Mutational analysis of a minibinder against a bacterial acyl carrier protein

The target is a bacterial acyl carrier protein.

Target sequence: MNELDEQLKDFLIEKSSEILKINEEEVEWEADLDEYGFESMKINKLCLDLNKAFGIEIRPAIFLEYTSLSEFGDYLKKTFYQKVESVLLT

Starting binder sequence: SKEVQRKIALFTKGIAHAEAPVKAEGIKDPVVDALIKEAKELLAQLKEAAGEPKAAELIEKTTVVGRKTHVGIAEILYDNAINN

This is the structural model for those sequences.
């Protein structure tokens, strides 16, 4: 796992733990978001927070295709690489 | 079985969690109504089928319908947040 992968994972885990109000170690990187509390309001909050942090525009509908933080993180790196890199590695 | 009852309880809570923010924000939207109706109809079918072989098939549908409901309502909340 390279530095960007590690930084993005840490970032998404931290954001998820804040939204879910659980400890970071309780966030399941590979598990389906449905399994551990990401309901409508939290999905919306995650999107708004990430859009603000990275200067991007993702919508909740993307979670029909990407069902874990791991899959979603891969999507962010592939689609918004420059934005993600500039925020996390600078 | 206890597994079926557990899934019924979880799906019931999921529907409540989807409805609560829509009500709190005063959102009136036919898409939300359709999503909640579909989810509640599936819940009713699962409760009726509890103890029958087809309950397993209905439980698998709750995963799909549950995700569709939460994501669909999240879309509406997202639009409301960015337009207000």
């Amino acid at each position: 796992m390279n530095e960007l992968d590690e930084q993005l994972k840490d970032f998404l885990i931290e954001k998820s733990s804040e939204i879910l109000k659980i400890n970071e170690e309780e966030v399941e990187w590979e598990a389906d978001l449905d399994e551990y509390g990401f309901e409508s309001m939290k999905i919306n909050k995650l999107c708004l927070d990430l859009n603000k942090a990275f200067g991007i525009e993702i919508r909740p509908a993307i979670f029909l295709e990407y069902t874990s933080l791991s899959e979603f993180g891969d999507y962010l790196k592939k689609t918004f690489y420059q934005k993600v890199e500039s925020v996390l590695l600078t | 079985s206890k597994e079926v009852q557990r899934k019924i309880a979880l799906f019931t809570k999921g529907i409540a969690h989807a409805e609560a923010p829509v009500k709190a924000e005063g959102i009136k939207d036919p898409v939300v109504d359709a999503l909640i109706k579909e989810a509640k109809e599936l819940l009713a079918q699962l409760k009726e089928a509890a103890g029958e072989p087809k309950a397993a098939e209905l439980i698998e549908k709750t995963t799909v319908v549950g995700r569709k409901t939460h994501v669909g309502i999240a879309e509406i909340l997202y639009d409301n947040a960015i337009n207000n």

All structures and effects on binding described here come from a model, and none has been tested in an assay.

I82V shortens Ile82 in the binder's third helix, which only grazes target Leu48 and Arg59. Predicted binding is essentially unchanged, and the starting design remains the incumbent, the best design so far. Valine still brushes target Leu48, so the missing carbon probably contributed little.

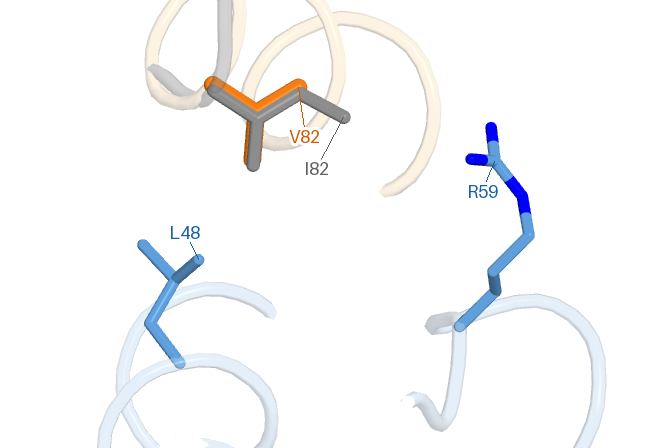
I82V is shown near target Leu48 and Arg59, with the old side chain in gray, the new one in orange and target residues in blue. These views use one predicted model apiece and draw its polar contacts as dashes; the text goes by what most predictions agree on, which may be fewer bonds.

V71K+E75A alters the same helix. Binder Val71 packs against target Ala61, Phe63 and Leu64, while binder Glu75 lies against target Arg59, Pro60 and Ala61, forming a salt bridge with Arg59 and a hydrogen bond to the Ala61 backbone. The variant ranks far worse, with no reliable bound structure. Placing a charge on a hydrophobic patch and deleting a salt bridge could each be responsible.

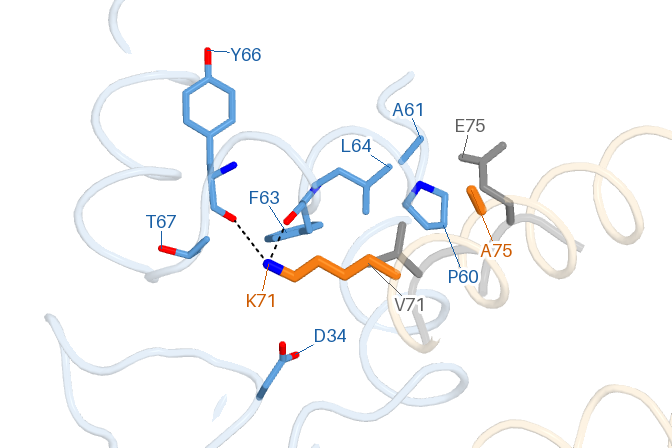
V71K+E75A is shown with target Asp34, Pro60, Ala61, Phe63, Leu64, Tyr66 and Thr67.

A74M+Y78F changes binder Ala74, which sits against target Ser40, Ile43 and Pro60, and binder Tyr78, which packs against target Cys47, Leu48, Arg59 and Pro60. Tyr78 also hydrogen-bonds to target Asn51 and the Ile58 backbone, and through its own backbone to Asn44. Predicted binding is greatly reduced, and the model cannot place the binder with confidence. Crowding by methionine and loss of the hydroxyl are both plausible causes.

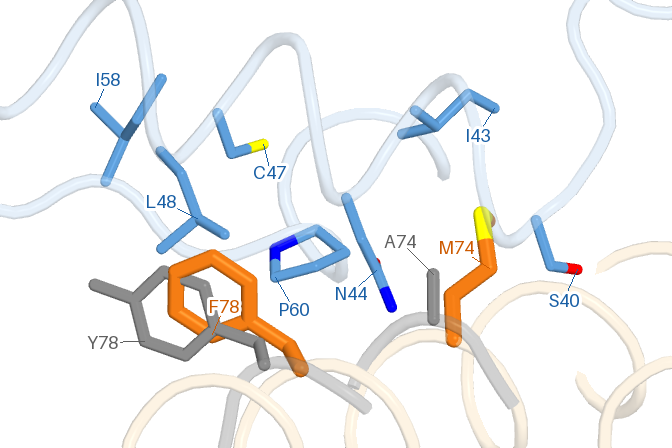
A74M+Y78F is shown with target Ser40, Ile43, Asn44, Cys47, Leu48, Ile58 and Pro60.

A74L changes only the alanine facing target Ser40, Ile43 and Pro60. It ranks far worse and yields no dependable complex. The space probably fits little more than a methyl group, so a larger side chain would hold the helix off the target.

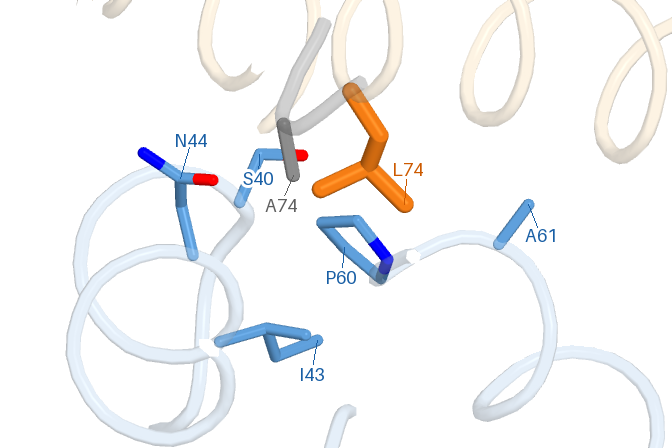
A74L is shown among target Ser40, Ile43, Asn44, Pro60 and Ala61.

E75Y replaces the binder glutamate that engages target Arg59 and the Ala61 backbone. The variant ranks worse than the incumbent. Tyrosine packs against target Arg59 and Pro60 but makes neither polar interaction, and binder His70 loses some hydrogen bonding to target Ser40. Ring packing appears a poor substitute for the carboxylate.

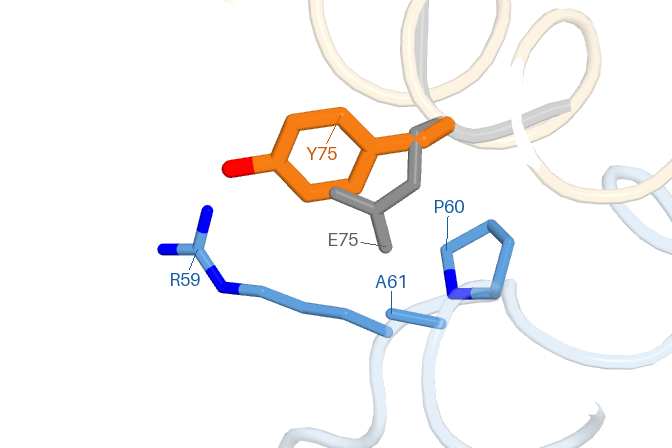
E75Y is shown beside target Arg59, Pro60 and Ala61.

R67N replaces binder Arg67, which forms salt bridges with target Asp32 and Asp34 and lies against Asp34, Leu64 and Thr67. Predicted binding is reduced. Asparagine only skims target Asp34, Phe63, Leu64 and Thr67, and binder His70 loses its hydrogen bond to the target Ser40 backbone. The new side chain is probably too short to engage this surface.

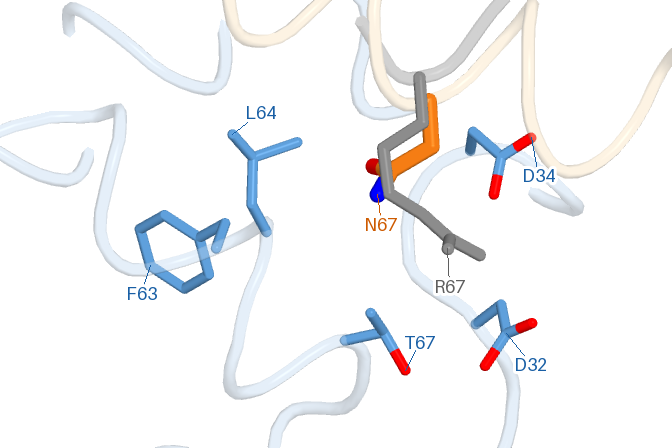
R67N is shown with target Asp32, Asp34, Phe63, Leu64 and Thr67.

I73D+E75L changes binder Ile73, which rests on target Ser40, along with the glutamate paired with target Arg59. This variant ranks far worse, and its bound position is uncertain. Loss of the glutamate's polar interactions may contribute, as may an aspartate in place of nonpolar packing, but the effects cannot be separated.

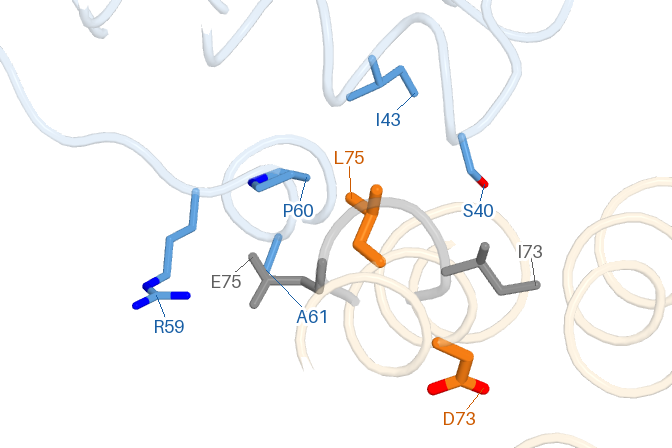
I73D+E75L is shown with target Ser40, Ile43, Arg59, Pro60 and Ala61.

E52D shortens Glu52, a binder loop residue with no persistent target contact. The variant ranks better and becomes the incumbent. Aspartate also stays clear of the target, but binder Arg6 gains a salt bridge with target Glu35, while binder His70 loses its hydrogen bonds with target Ser40. A small shift in docking may be involved, though the contacts do not show how the loop would cause it.

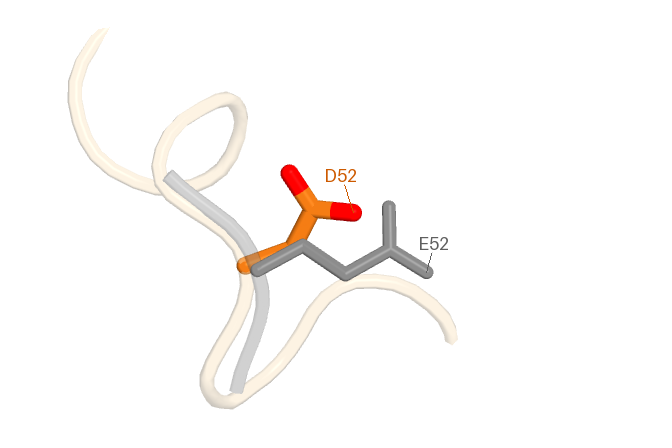
E52D is shown with the old binder laid onto the new pose, and no target residue is close enough to be drawn.

R67Y exchanges the binder arginine that pairs with target Asp32 and Asp34 and lies against Leu64 and Thr67. Predicted binding is improved, and the mutation is carried forward with E52D. Tyrosine packs against target Asp34, Phe63, Leu64 and Thr67 and hydrogen-bonds to the Phe63 backbone. Binder Ala74 gains contact with target Asn44, while binder Val71 loses contact with target Phe63. Taken with R67N, this suggests that reach and packing matter more here than positive charge.

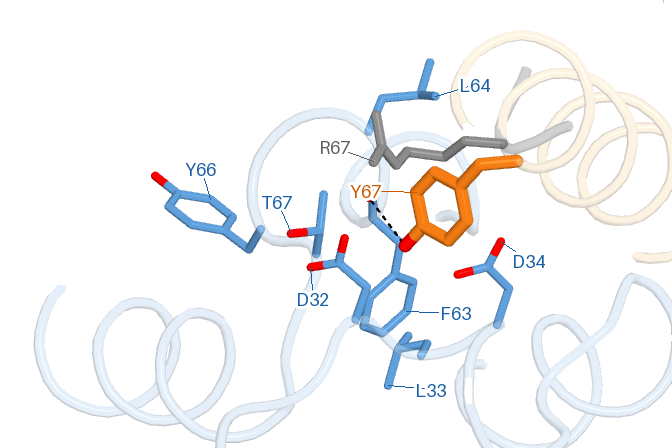
R67Y is shown with target Asp32, Leu33, Asp34, Phe63, Leu64, Tyr66 and Thr67.

H17N changes His17 in the binder's first helix, which rests against target Glu39. It ranks worse than the incumbent. Asparagine keeps no stable contact with the target, probably because it lacks the reach and surface of the ring.

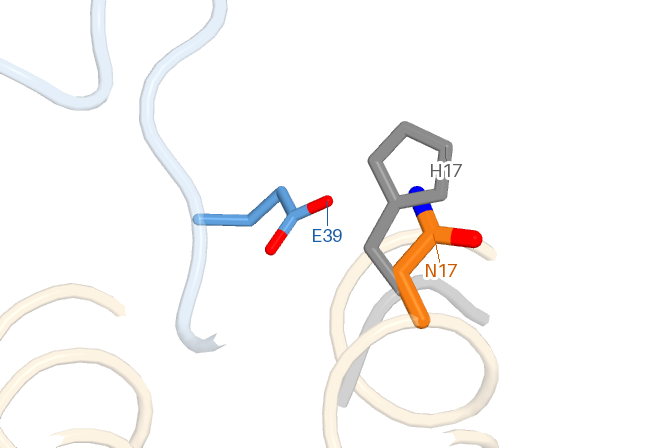
H17N is shown near target Glu39.

H70F replaces binder His70, which also lies against target Glu39. Predicted binding is sharply reduced. Phenylalanine keeps that contact and makes a backbone hydrogen bond to target Ser40, and binder Arg6 and His17 gain hydrogen bonds to the target's Glu35 backbone and Glu39, respectively. However, binder Leu77 loses contact with target Met41, and binder Ala81 with target Leu48. A nonpolar ring may suit this acidic, polar site less well than imidazole.

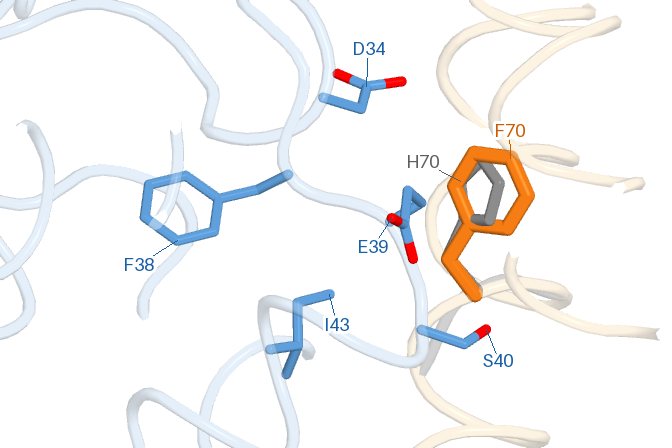
H70F is shown with target Asp34, Phe38, Glu39, Ser40 and Ile43.

Y78F, now on its own, removes the hydroxyl from the binder tyrosine that hydrogen-bonds to target Asn51 and the Ile58 backbone. The variant ranks far worse. The ring keeps its packing and the backbone bond to target Asn44 survives, but the bonds to Asn51 and Ile58 disappear, as does the contact of binder Ala81 with target Leu48. The hydroxyl therefore appears to anchor this end of the helix.

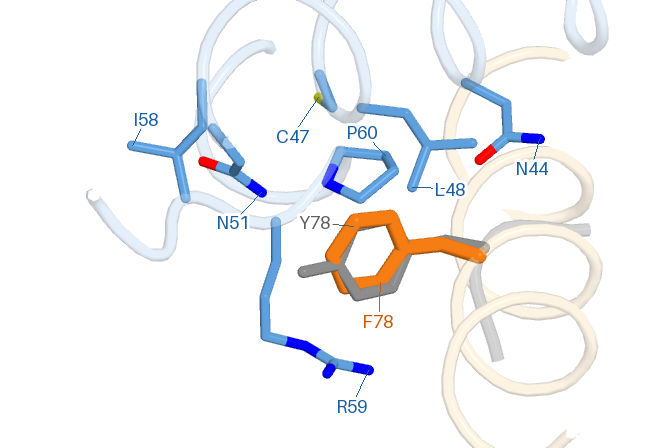
Y78F is shown among target Asn44, Cys47, Leu48, Asn51, Ile58, Arg59 and Pro60.

H70I puts a branched aliphatic residue in place of the binder histidine beside target Glu39. Here predicted binding is greatly reduced. Isoleucine contacts target Asp34 and Glu39 and makes a backbone hydrogen bond to Ser40, but binder Pro21, Tyr67 and Ala74 lose contact with target Met41, Leu64 and Asn44, respectively. A hydrophobic group between acidic residues may disturb how the binder sits.

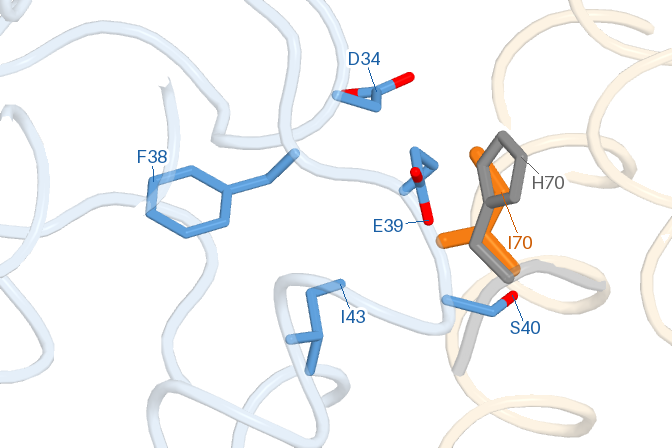
H70I is shown with target Asp34, Phe38, Glu39, Ser40 and Ile43.

H70L substitutes leucine for the same histidine against target Glu39. It too ranks far worse. Leucine touches target Glu39 and makes the backbone bond to Ser40, while binder Pro21, Ala74 and Ala81 lose contact with target Met41, Asn44 and Leu48, respectively. Nonpolar residues of different shapes fare alike, suggesting that histidine's polarity matters.

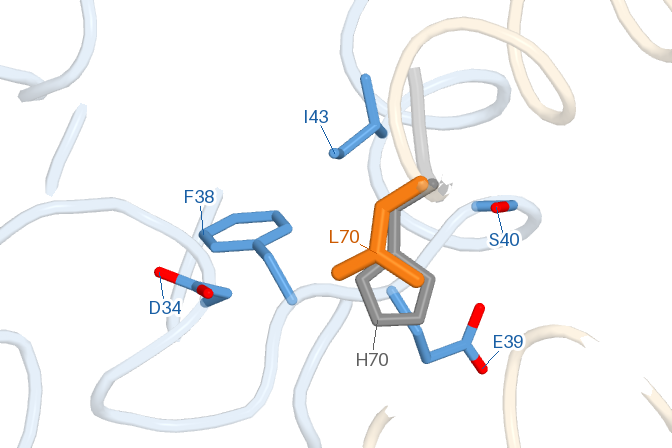
H70L is shown with target Asp34, Phe38, Glu39, Ser40 and Ile43.

I82R introduces a charge where binder Ile82 grazes target Leu48 and Arg59. The variant ranks worse. Arginine forms a salt bridge with target Glu57, but binder Leu77 loses contact with target Ser40, and binder Ala81 with target Leu48. An exposed ion pair probably does not repay the lost packing.

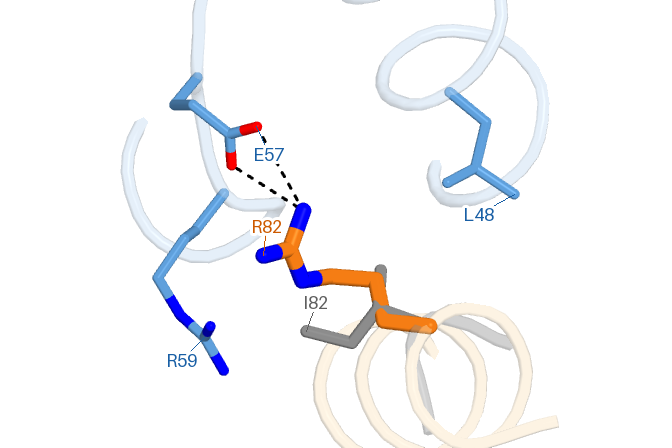
I82R is shown with target Leu48, Glu57 and Arg59.

K68R conserves the charge of binder Lys68, which has only slight contact with target Leu64. Predicted binding is greatly reduced. Arginine touches that leucine just as lightly, while binder Tyr67 loses contact with it and binder Ala81 with target Leu48. These changes do not readily explain so large an effect.

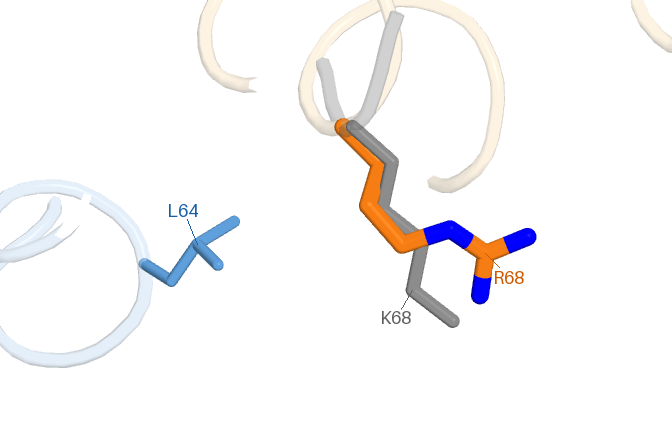
K68R is shown beside target Leu64.

K68H places a ring where the same lysine brushes target Leu64. This variant ranks far worse as well. Histidine packs against the leucine, and binder His70 regains a hydrogen bond to the target Ser40 backbone, so the contacts leave the result unexplained.

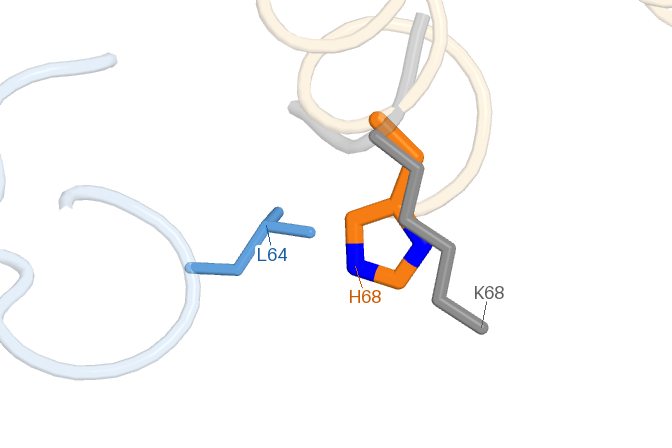
K68H is shown beside target Leu64.

E75F replaces the binder glutamate that binds target Arg59 and the Ala61 backbone in the model. It ranks far worse, and no trustworthy complex emerges. Like tyrosine, phenylalanine cannot reproduce the carboxylate's interactions, which is the likely cause.

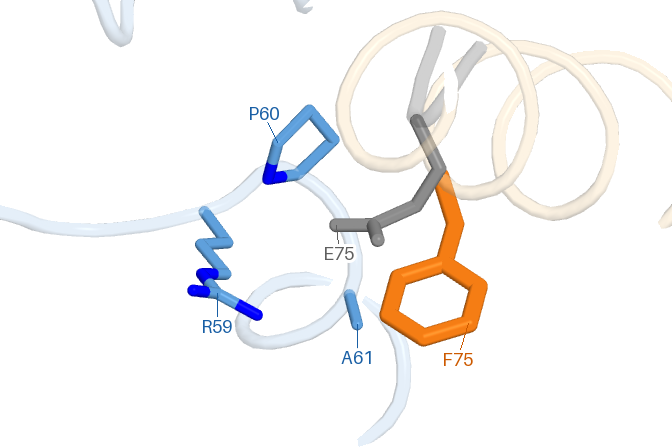
E75F is shown beside target Arg59, Pro60 and Ala61.

V32I+T63S changes Val32 in the binder's second helix, which has no lasting target contact, and Thr63 in its third, which grazes target Asp34. Predicted binding is improved, and the variant becomes the incumbent. Binder Ile32 remains away from the target, while binder Ser63 lightly touches target Asp34 and Glu35. The contacts offer no clear explanation, and neither mutation can be credited alone.

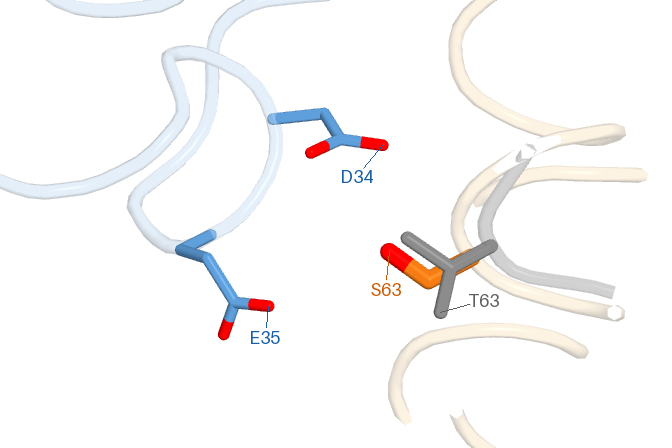
T63S is shown near target Asp34 and Glu35.

The best design overall carries V32I+E52D+T63S+R67Y. It ranks far better than the starting design, and its interface is predicted with confidence.

Final binder sequence: SKEVQRKIALFTKGIAHAEAPVKAEGIKDPVIDALIKEAKELLAQLKEAAGDPKAAELIEKTSVVGYKTHVGIAEILYDNAINN

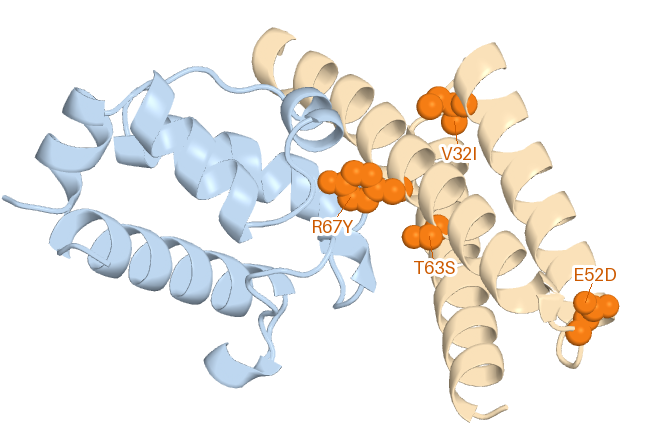
The final complex is shown with the target in pale blue, the binder in pale orange and the side chains that differ from the start as orange spheres.

The predictions favor an interface carried by the binder's third helix. They favor tyrosine at position 67, packing on target Phe63 and bonding to its backbone; histidine at 70, beside target Glu39; a residue as small as alanine at 74; glutamate at 75, for target Arg59 and the Ala61 backbone; and tyrosine at 78, with its hydroxyl available to target Asn51 and Ile58. Binder Val71, Ile73 and Leu77 supply nonpolar packing and binder Asp79 also pairs with target Arg59, although none was varied alone. From the first helix, binder His17 is favored over asparagine against target Glu39, and in the final model binder Lys7 and Leu10 meet target Glu35.

The predictions disfavor a short side chain at binder position 67, nonpolar residues at 70, bulk at 74, aromatic rings at 75 and loss of the hydroxyl at 78. They also disfavor arginine at 82, where valine is tolerated, and arginine or histidine in place of binder Lys68, showing that an added contact alone does not ensure better predicted binding.